Design review: a 70-residue minibinder against YtxJ

The target is the bacillithiol system redox-active protein YtxJ from Bacteroidota; the sequence used may be one domain of it.

Target sequence: MIQWATLTDPVEVHDLTALSFEQPCLIFKHSTSCSISAIAKYRLESDWDFPAAELKPYLLDLLAHRNLSRMIAEHFDVHHESPQVLLIKGGICTYDTSHLDISVDELHECYESKF

Starting binder: MEELEREARRLFARIKELEAELRGITAGIGGSPDPSRLSPENRRRYLEAHAQLRAAKAALRIARREILRQ

In silico complex, binder last:
């Protein structure tokens, strides 16, 4: 069962970046008014099987926090998409994907990869 | 195995280069993802770089999968 940590403040982006040196973190950029984003969220929640100690999931409400979305794109140097997941390891984004390509199976492959 | 790992590293570096290129192209419109706000020349550059970025990400995904299948 997924336990979202909600991102609402810039300091939390810096905190998760620091945490990513201890365990990988996932950022999910979610648009509450978008059906594709709702499908992606449902798939993540339905298929989620990572233990909390292995991958920590963060949710960003894009409509409520456009400034954080921009900050994340600049901070991790990743082109913004909506919806989007970003896998953060060791302070950098090692994988991101968007729209209907978002899946838990792909996250497992990328979580296990050293690259 | 080492060849696949070198390829994955090359693709990741290429992805970061393309991300930086897109940031540069969109800097004048505040980093907006809307290419219709760009000049015609910068829109063409954006579309080319974005297509290359998507291709590089797809290639990296394949390389990662092959490494895991070892």
């Amino acid at each position: 069962m997924i336990q979202w940590a909600t991102l609402t403040d810039p300091v939390e982006v810096h905190d998760l970046t620091a945490l990513s040196f201890e365990q990988p973190c996932l950022i999910f950029k979610h648009s509450t008014s978008c059906s594709i984003s709702a499908i992606a969220k449902y798939r993540l929640e339905s298929d989620w099987d990572f233990p909390a100690a292995e991958l920590k999931p963060y949710l960003l409400d894009l409509l409520a926090h456009r400034n954080l979305s921009r900050m994340i794109a600049e901070h991790f140097d990743v082109h913004h998409e909506s919806p989007q997941v970003l896998l953060i390891k060791g302070g950098i984004c090692t994988y991101d994907t968007s729209h209907l390509d978002i899946s838990v199976d792909e996250l497992h492959e990328c979580y296990e990869s050293k690259f | 195995m080492e060849e696949l790992e070198r390829e994955a590293r090359r693709l990741f570096a290429r992805i970061k280069e393309l991300e930086a290129e897109l940031r540069g192209i969109t800097a004048g419109i505040g980093g907006s993802p809307d290419p219709s706000r760009l000049s015609p020349e910068n829109r063409r550059r954006y579309l080319e770089a974005h297509a290359q970025l998507r291709a590089a990400k797809a290639a990296l995904r394949i390389a990662r999968r092959e490494i895991l299948r070892q």

Every structure, contact, gain, loss and neutral result described here was calculated, not measured, and whether any of these designs really binds is unknown.

1. The first round made two replacements in the starting design, which served as the baseline: arginine 9 to leucine on helix 1 and histidine 50 to tyrosine on helix 2. Arg9 had packed against the target's Phe115, and His50 had hydrogen-bonded to the target's Glu81. Together the changes were predicted to be harmless, with no clear gain, and the baseline was kept. Leu9 still packed on Phe115. Tyr50 kept the hydrogen bond to Glu81 and added packing on target His79 and Glu81. Probably the pair was neutral because the main contacts at both positions survived.

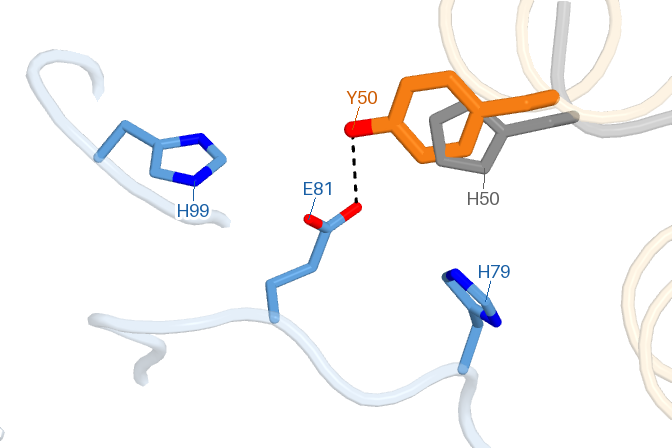
Histidine 50 to tyrosine, with the old side chain in gray, the new one in orange and target residues His79, Glu81 and His99 in blue. Here and below, any dashes link polar atoms that lie close in one sampled model; the text follows the consensus of the predictions, so the two can differ.

2. Three replacements were made together: glutamate 5 to isoleucine and glutamate 19 to leucine on helix 1, and leucine 68 to alanine on helix 2. Glu5 had packed on target Phe115. Glu19 had packed on target Asp77, Val78 and His79 and hydrogen-bonded to the backbone of His79, though its negative charge lay close to that of target Asp96. Leu68 had packed on target Glu109 and Glu112. The combination was computed to be strongly unfavorable, and the baseline stayed. The model gave no dependable placement for the new side chains. One possible factor is that leucine 19 could not replace the lost polar contact, but the round does not separate the three changes.

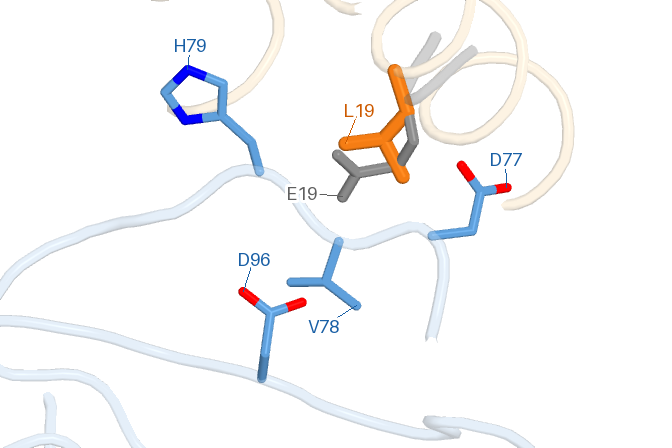
Glutamate 19 to leucine, shown with target residues Asp77, Val78, His79 and Asp96.

3. This round held a single replacement on helix 2, lysine 57 to arginine. Lys57 had formed a salt bridge with the target's Asp96. The result was a large predicted loss, so lysine was retained. No reliable arrangement was available for Arg57, so its contacts cannot be compared. Both side chains are positively charged, so charge alone does not account for the result; the larger arginine may simply have fitted less well.

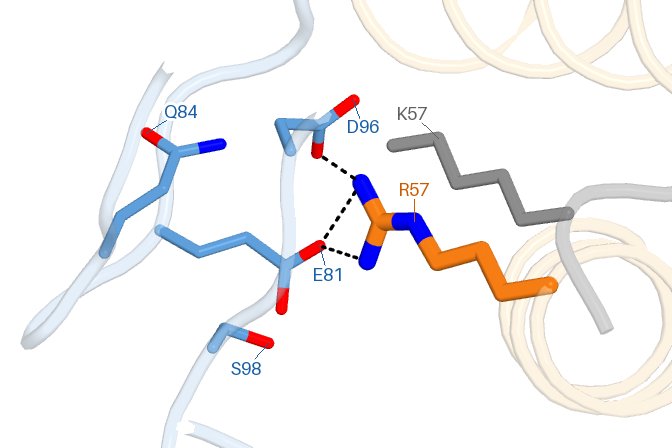
Lysine 57 to arginine, shown with target residues Glu81, Gln84, Asp96 and Ser98.

4. Position 19 on helix 1 was revisited alone, with glutamate 19 to serine. The glutamate still had its packing on target Asp77, Val78 and His79, its hydrogen bond to the backbone of His79, and its like charge near Asp96. This variant was predicted to bind more tightly than the baseline and replaced it, so Ser19 was carried forward. The small serine only grazed Asp77, Val78 and His79. Elsewhere, the binder's Lys16 gained a hydrogen bond to the backbone of target Cys93, and its Leu53 now packed on His79. Removing a negative charge from beside Asp96 is a likely reason for the gain.

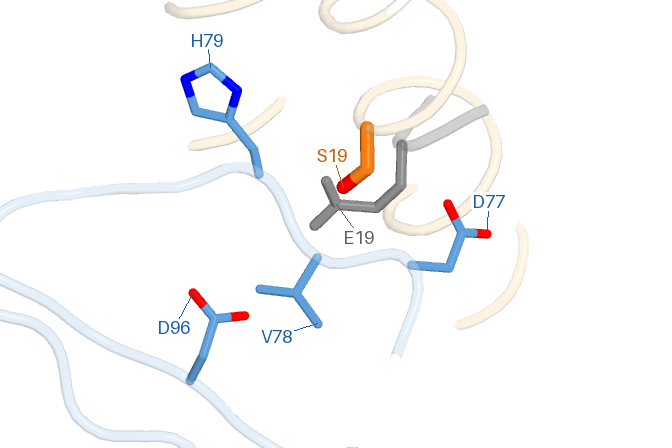
Glutamate 19 to serine, shown with target residues Asp77, Val78, His79 and Asp96.

5. On helix 1, the replacement was lysine 16 to phenylalanine. In the new baseline, the Lys16 side chain hydrogen-bonded to the backbone of target Phe76, Asp77 and Cys93. The change was computed to be unfavorable, and Lys16 stayed. The position of Phe16 was not predicted with confidence. A phenylalanine side chain cannot form the hydrogen bonds that lysine made, which probably contributed to the loss.

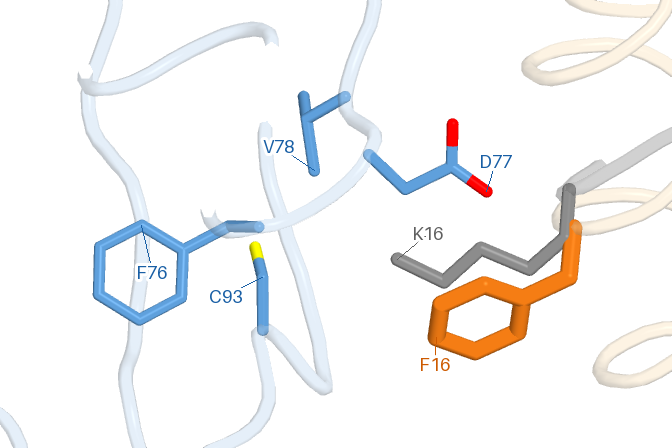
Lysine 16 to phenylalanine, shown with target residues Phe76, Asp77, Val78 and Cys93.

6. Two replacements were made near the start of helix 1: glutamate 2 to lysine and glutamate 5 to isoleucine. Glu2 had no steady contact with the target, while Glu5 packed on target Phe115. The pair was predicted to be neutral, and neither was carried forward. Lys2 also found no steady contact, and Ile5 kept the packing on Phe115. Binder Lys16 gained packing on target Asp77, while binder Arg9 lost its contact with Phe115. The preserved packing at position 5 fits a result with little change.

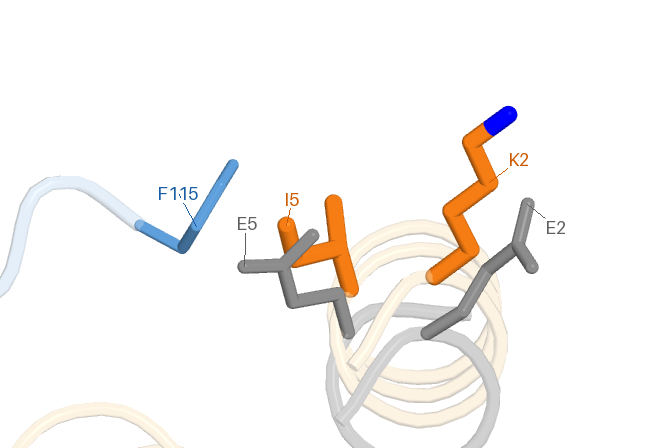
Glutamate 5 to isoleucine and glutamate 2 to lysine, shown with target residue Phe115.

7. Glutamate 5 to isoleucine was then made alone, again replacing a helix 1 residue that packed on target Phe115. By itself it was predicted to be harmless, giving no reason to change the baseline. Ile5 packed on Phe115 as the glutamate had. An aromatic neighbor can accept a greasy side chain, and here that seems to have been about as good as the glutamate, not better.

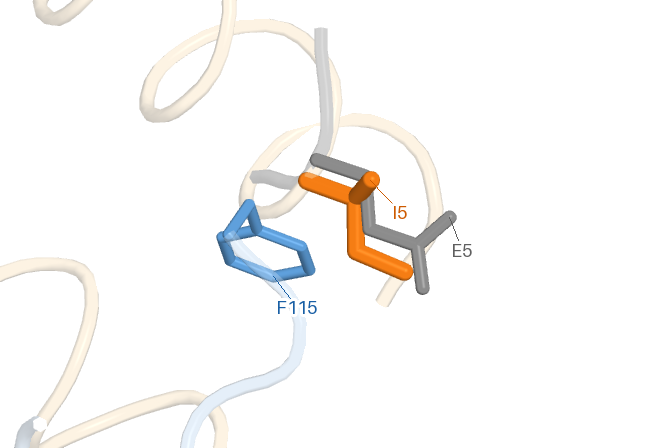
Glutamate 5 to isoleucine as a single replacement, shown with target residue Phe115.

8. Attention moved to the end of helix 2, with isoleucine 67 to tyrosine. Ile67 had packed on target Phe115. The replacement made no appreciable predicted difference, and isoleucine was kept. Tyr67 reached more of the target, packing on Ser113, Lys114 and Phe115. Around it, binder Glu5 gained packing on Lys114, Phe12 on Phe115 and Lys16 on Asp77, but Arg9 lost its packing on Phe115 and Lys16 its hydrogen bond to the backbone of Cys93. The losses may have offset the broader contact of the larger aromatic ring.

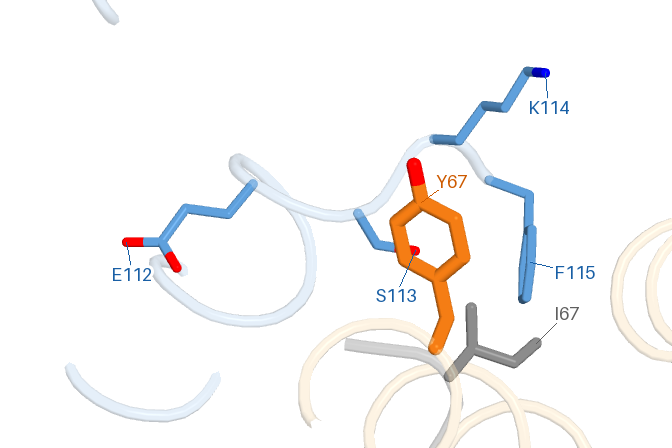
Isoleucine 67 to tyrosine, shown with target residues Glu112, Ser113, Lys114 and Phe115.

9. Three replacements were made away from the interface: glycine 28 to proline in the loop between the helices, and isoleucine 62 to glutamate and alanine 63 to leucine on helix 2. None of the original residues had a steady target contact. Together they were computed to be favorable, and all three joined the baseline. The new residues did not touch the target steadily either. Binder Arg64 and Arg65 gained packing on target Glu109, while Leu53 lost its packing on His79 and Arg64 its hydrogen bond to the backbone of Thr94. These mixed shifts do not explain the gain, and no single replacement can be credited.

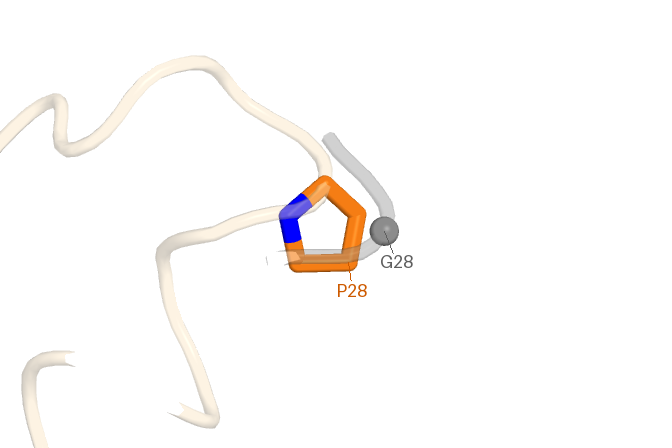
Glycine 28 to proline, with no target residue close enough to be drawn.

10. Two helix 1 residues were enlarged: alanine 8 to leucine and phenylalanine 12 to tyrosine. Ala8 had packed on target Phe115 and Phe12 on target Thr94. The pair was predicted to bind much more weakly, and the baseline was unchanged. Yet Leu8 still packed on Phe115, and Tyr12 packed on Thr94 and Phe115 while hydrogen-bonding to the backbone of both. Leu53 packed on His79, Lys57 packed on Asp96, and Arg64 regained its hydrogen bond to the backbone of Thr94. Against that, Arg9 lost Phe115, and Lys16 lost its hydrogen bonds to the backbone of Phe76 and Cys93. The added bulk may have disturbed those neighbors, but the contacts do not fully explain so large a drop.

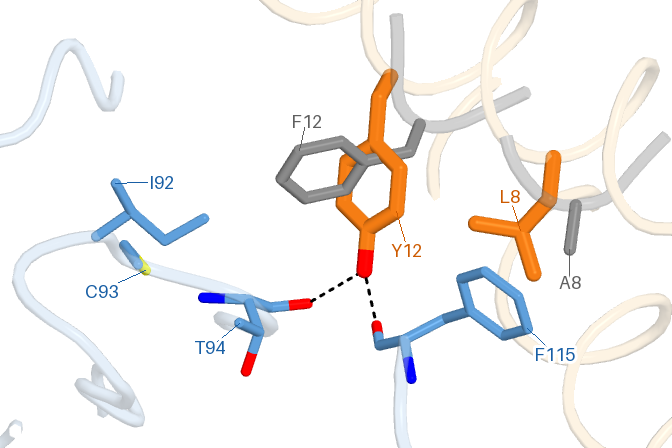
Phenylalanine 12 to tyrosine and alanine 8 to leucine, shown with target residues Ile92, Cys93, Thr94 and Phe115.

11. The next pair was glutamate 5 to valine on helix 1 and tyrosine 46 to serine on helix 2. In the current baseline, Glu5 packed on target Phe115 and formed a salt bridge with target Lys114; Tyr46 packed on and hydrogen-bonded to target His79. A large predicted loss followed, and both original residues stayed. The variant's interface was too uncertain to read. Serine lacks the aromatic ring that tyrosine set against His79, a plausible contributor, though valine 5 was not tested separately.

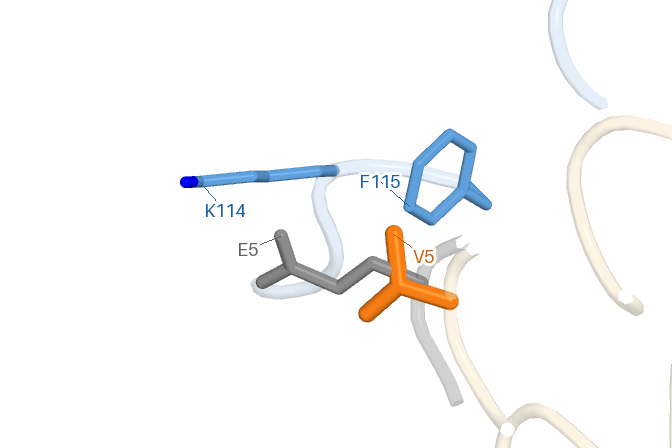
Glutamate 5 to valine, shown with target residues Lys114 and Phe115.

12. Near the end of helix 2, the replacement was leucine 68 to asparagine. Leu68 had packed on target Glu109, Glu112 and Ser113. The change was predicted to be harmful, and leucine was retained. Asn68 made only marginal contact with Glu109 and Ser113, and the contact with Glu112 was gone. The shorter, more polar side chain probably gave up useful packing.

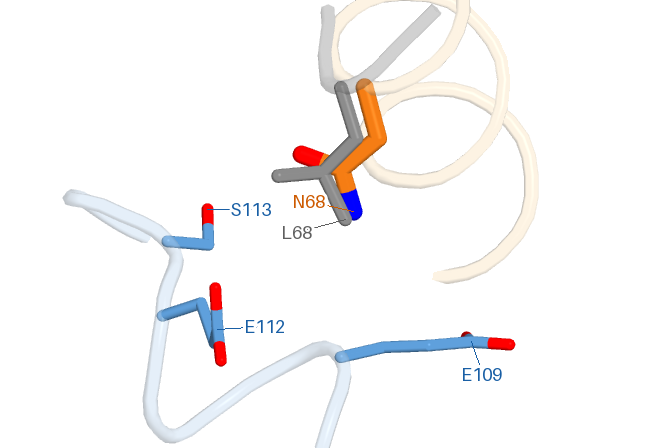
Leucine 68 to asparagine, shown with target residues Glu109, Glu112 and Ser113.

13. Three basic residues were replaced at once: lysine 16 to tryptophan and arginine 23 to histidine on helix 1, and arginine 64 to leucine on helix 2. Lys16 had hydrogen-bonded to the backbone of target Phe76, Asp77 and Cys93 and packed on Asp77. Arg23 had formed a salt bridge with Asp77 and packed on it and on Ala73. Arg64 had packed on target Glu109, Cys110 and Ser113 and hydrogen-bonded to the backbone of Phe115. The set was computed to be highly unfavorable, and none was adopted. The new contacts could not be assigned with any confidence. Loss of positive charge and hydrogen bonding beside an acidic target surface may have contributed, but the shares of the three are unknown.

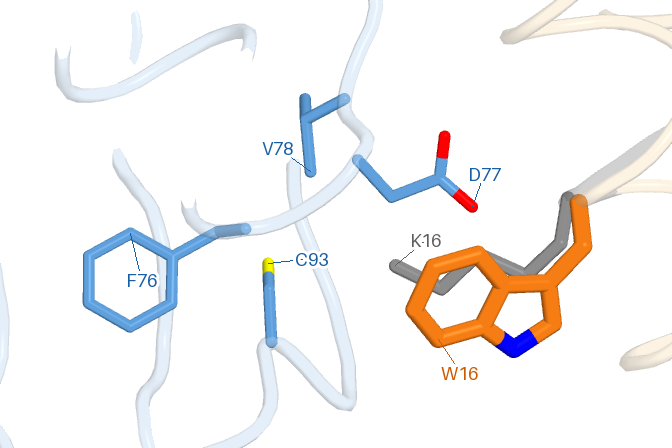
Lysine 16 to tryptophan, with the variant laid onto the earlier design's pose, shown with target residues Phe76, Asp77, Val78 and Cys93.

14. This round paired serine 19 to glutamine on helix 1 with arginine 61 to methionine on helix 2. Ser19 had packed on target Val78, and Arg61 on target Glu106. A large predicted gain resulted, and both replacements entered the baseline. Gln19 kept the Val78 packing and added side-chain hydrogen bonds to the backbone of His79 and to Asp96. Met61 packed on Glu106, Glu109 and Cys110. Binder Arg23 also gained a hydrogen bond to the backbone of Ala73 and packing on Glu74 and His79, while Lys16 lost its hydrogen bond to the backbone of Phe76 and Arg64 its packing on Glu109. Glutamine's uncharged polar group plausibly suited the spot near Asp96, but the round does not isolate either replacement.

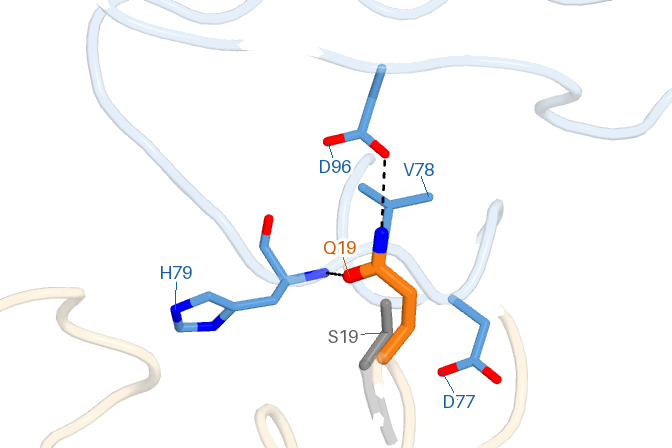
Serine 19 to glutamine, shown with target residues Asp77, Val78, His79 and Asp96.

15. On helix 2, arginine 65 to aspartate reversed a charge. Arg65 had formed salt bridges with target Glu106 and Glu109 and packed on Glu109. The variant was predicted to bind more weakly, and the arginine stayed. Asp65 still packed on Glu109, and its backbone hydrogen-bonded to that residue, but its negative charge now sat close to Glu109's. Swapping attraction for repulsion is the likely reason for the loss.

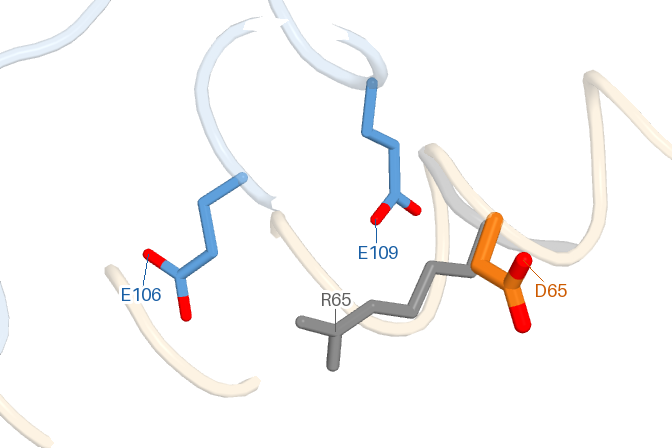
Arginine 65 to aspartate, shown with target residues Glu106 and Glu109.

16. In the loop between the helices, the replacement was glycine 30 to tyrosine. Gly30 had come only marginally near the target's Arg70. A predicted loss followed, and glycine was kept. Tyr30 did pack on Arg70, but binder Pro33 lost its packing on Glu81, and Tyr46 lost both its packing on and its hydrogen bond to His79. The bulky side chain may have shifted the loop at the expense of those contacts.

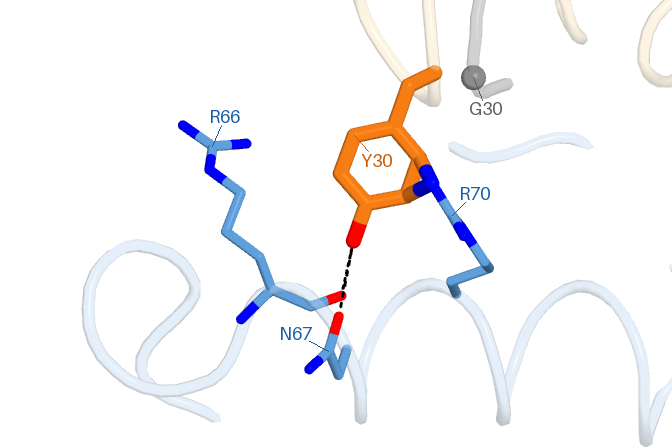
Glycine 30 to tyrosine, shown with target residues Arg66, Asn67 and Arg70.

17. Leucine 22 to arginine on helix 1 was combined with arginine 64 to tyrosine on helix 2. Leu22 had packed on target His79. Arg64 had packed on target Tyr95, Cys110 and Ser113 and hydrogen-bonded to the backbone of Thr94 and Phe115. The pair was predicted to be very harmful, and the baseline held. The prediction did not settle on a trustworthy interface. Losing the positive charge and long reach of Arg64 may have mattered, but its effect cannot be separated from that of the change at position 22.

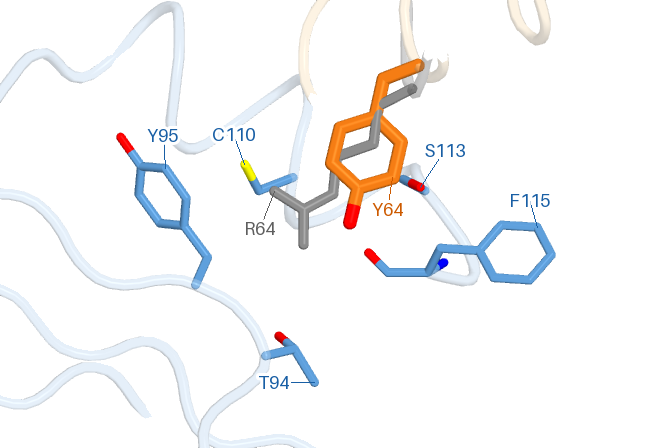
Arginine 64 to tyrosine, with the variant laid onto the earlier design's pose, shown with target residues Thr94, Tyr95, Cys110, Ser113 and Phe115.

18. Glutamate 5 to isoleucine returned, this time with methionine 61 to arginine on helix 2. Glu5 had packed on target Lys114 and Phe115 and formed a salt bridge with Lys114; Met61 had packed on target Glu106, Glu109 and Cys110. The computed effect was neutral, and the baseline was left alone. Ile5 packed on Phe115 only. Arg61 packed on Glu106 and formed salt bridges with Glu106 and Glu109. Binder Phe12 exchanged packing on Ile92 for Phe115; Arg64 gained a salt bridge with Glu106 and packing on Glu109 but lost its hydrogen bond to the backbone of Thr94; Arg65 lost its salt bridge with Glu106. The new charge pairing at position 61 may have been balanced by the contacts given up.

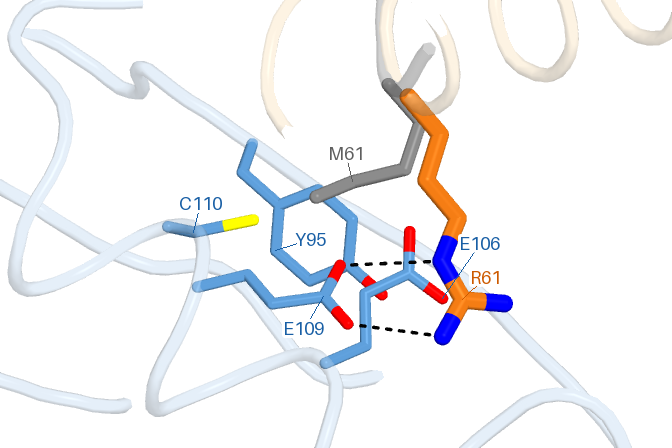
Methionine 61 to arginine, shown with target residues Tyr95, Glu106, Glu109 and Cys110.

19. The last round made one replacement on helix 1, glutamate 5 to leucine. Glu5 again offered packing on target Lys114 and Phe115 and a salt bridge with Lys114. Leucine was predicted to be harmless but no improvement, so glutamate remained. Leu5 packed on Phe115 without the Lys114 contacts. Binder Arg64 gained packing on Phe115, while Ile67 lost its own. Retained packing on the aromatic ring probably made up for the missing salt bridge.

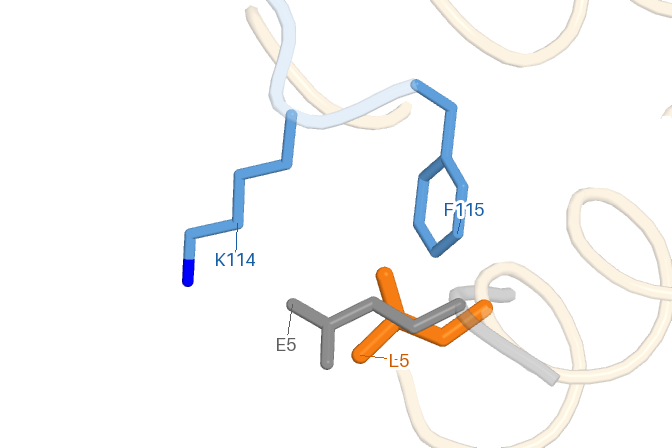
Glutamate 5 to leucine, shown with target residues Lys114 and Phe115.

The overall best was therefore the design from round 14, with Gln19, Pro28, Met61, Glu62 and Leu63 in place of the starting residues. It showed a large predicted gain over the starting design.

Final binder: MEELEREARRLFARIKELQAELRGITAPIGGSPDPSRLSPENRRRYLEAHAQLRAAKAALMELRREILRQ

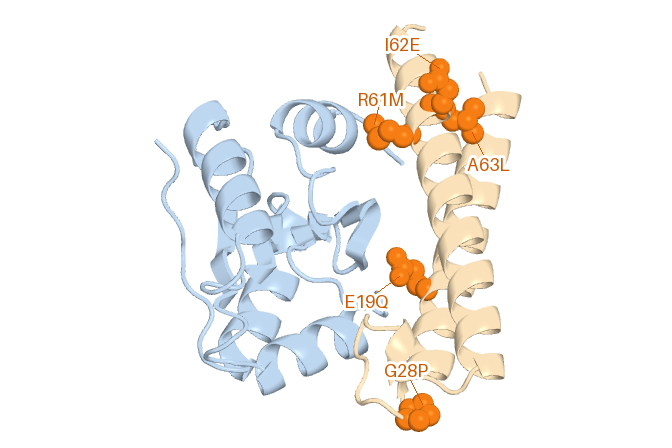
The whole final complex, with the target in pale blue, the binder in pale orange and the side chains that differ from the start as orange spheres.

What this target wants from a binder, as far as the predictions go, is a set of well-placed polar and basic side chains beside a few greasy contacts. At position 19, near target His79 and Asp96, they favored an uncharged side chain over glutamate: serine improved on it alone, and glutamine did better still, though alongside Met61. Leucine there appeared only in a failed combination.

Lysine was favored at position 16, where phenylalanine alone was worse, and at position 57, where even arginine was much worse. Arginine was favored at position 65, facing Glu106 and Glu109, and aspartate should be avoided there. Arg23 and Arg64 also look worth keeping, as do Leu22 and Tyr46 against His79, but these were changed only in combinations.

Leucine suited position 68; asparagine weakened the prediction, and alanine was tried only with other changes. Around Phe115, position 5 tolerated glutamate, isoleucine or leucine, and position 67 tolerated isoleucine or tyrosine. Enlarging positions 8 and 12 together is best avoided. Position 61 seemed to accept methionine or arginine, the latter judged only alongside isoleucine 5. In the loop, the predictions favored keeping glycine 30 over tyrosine. The joint gain from Pro28, Glu62 and Leu63 suggests that residues away from the interface also deserve attention, even though the contacts do not show why.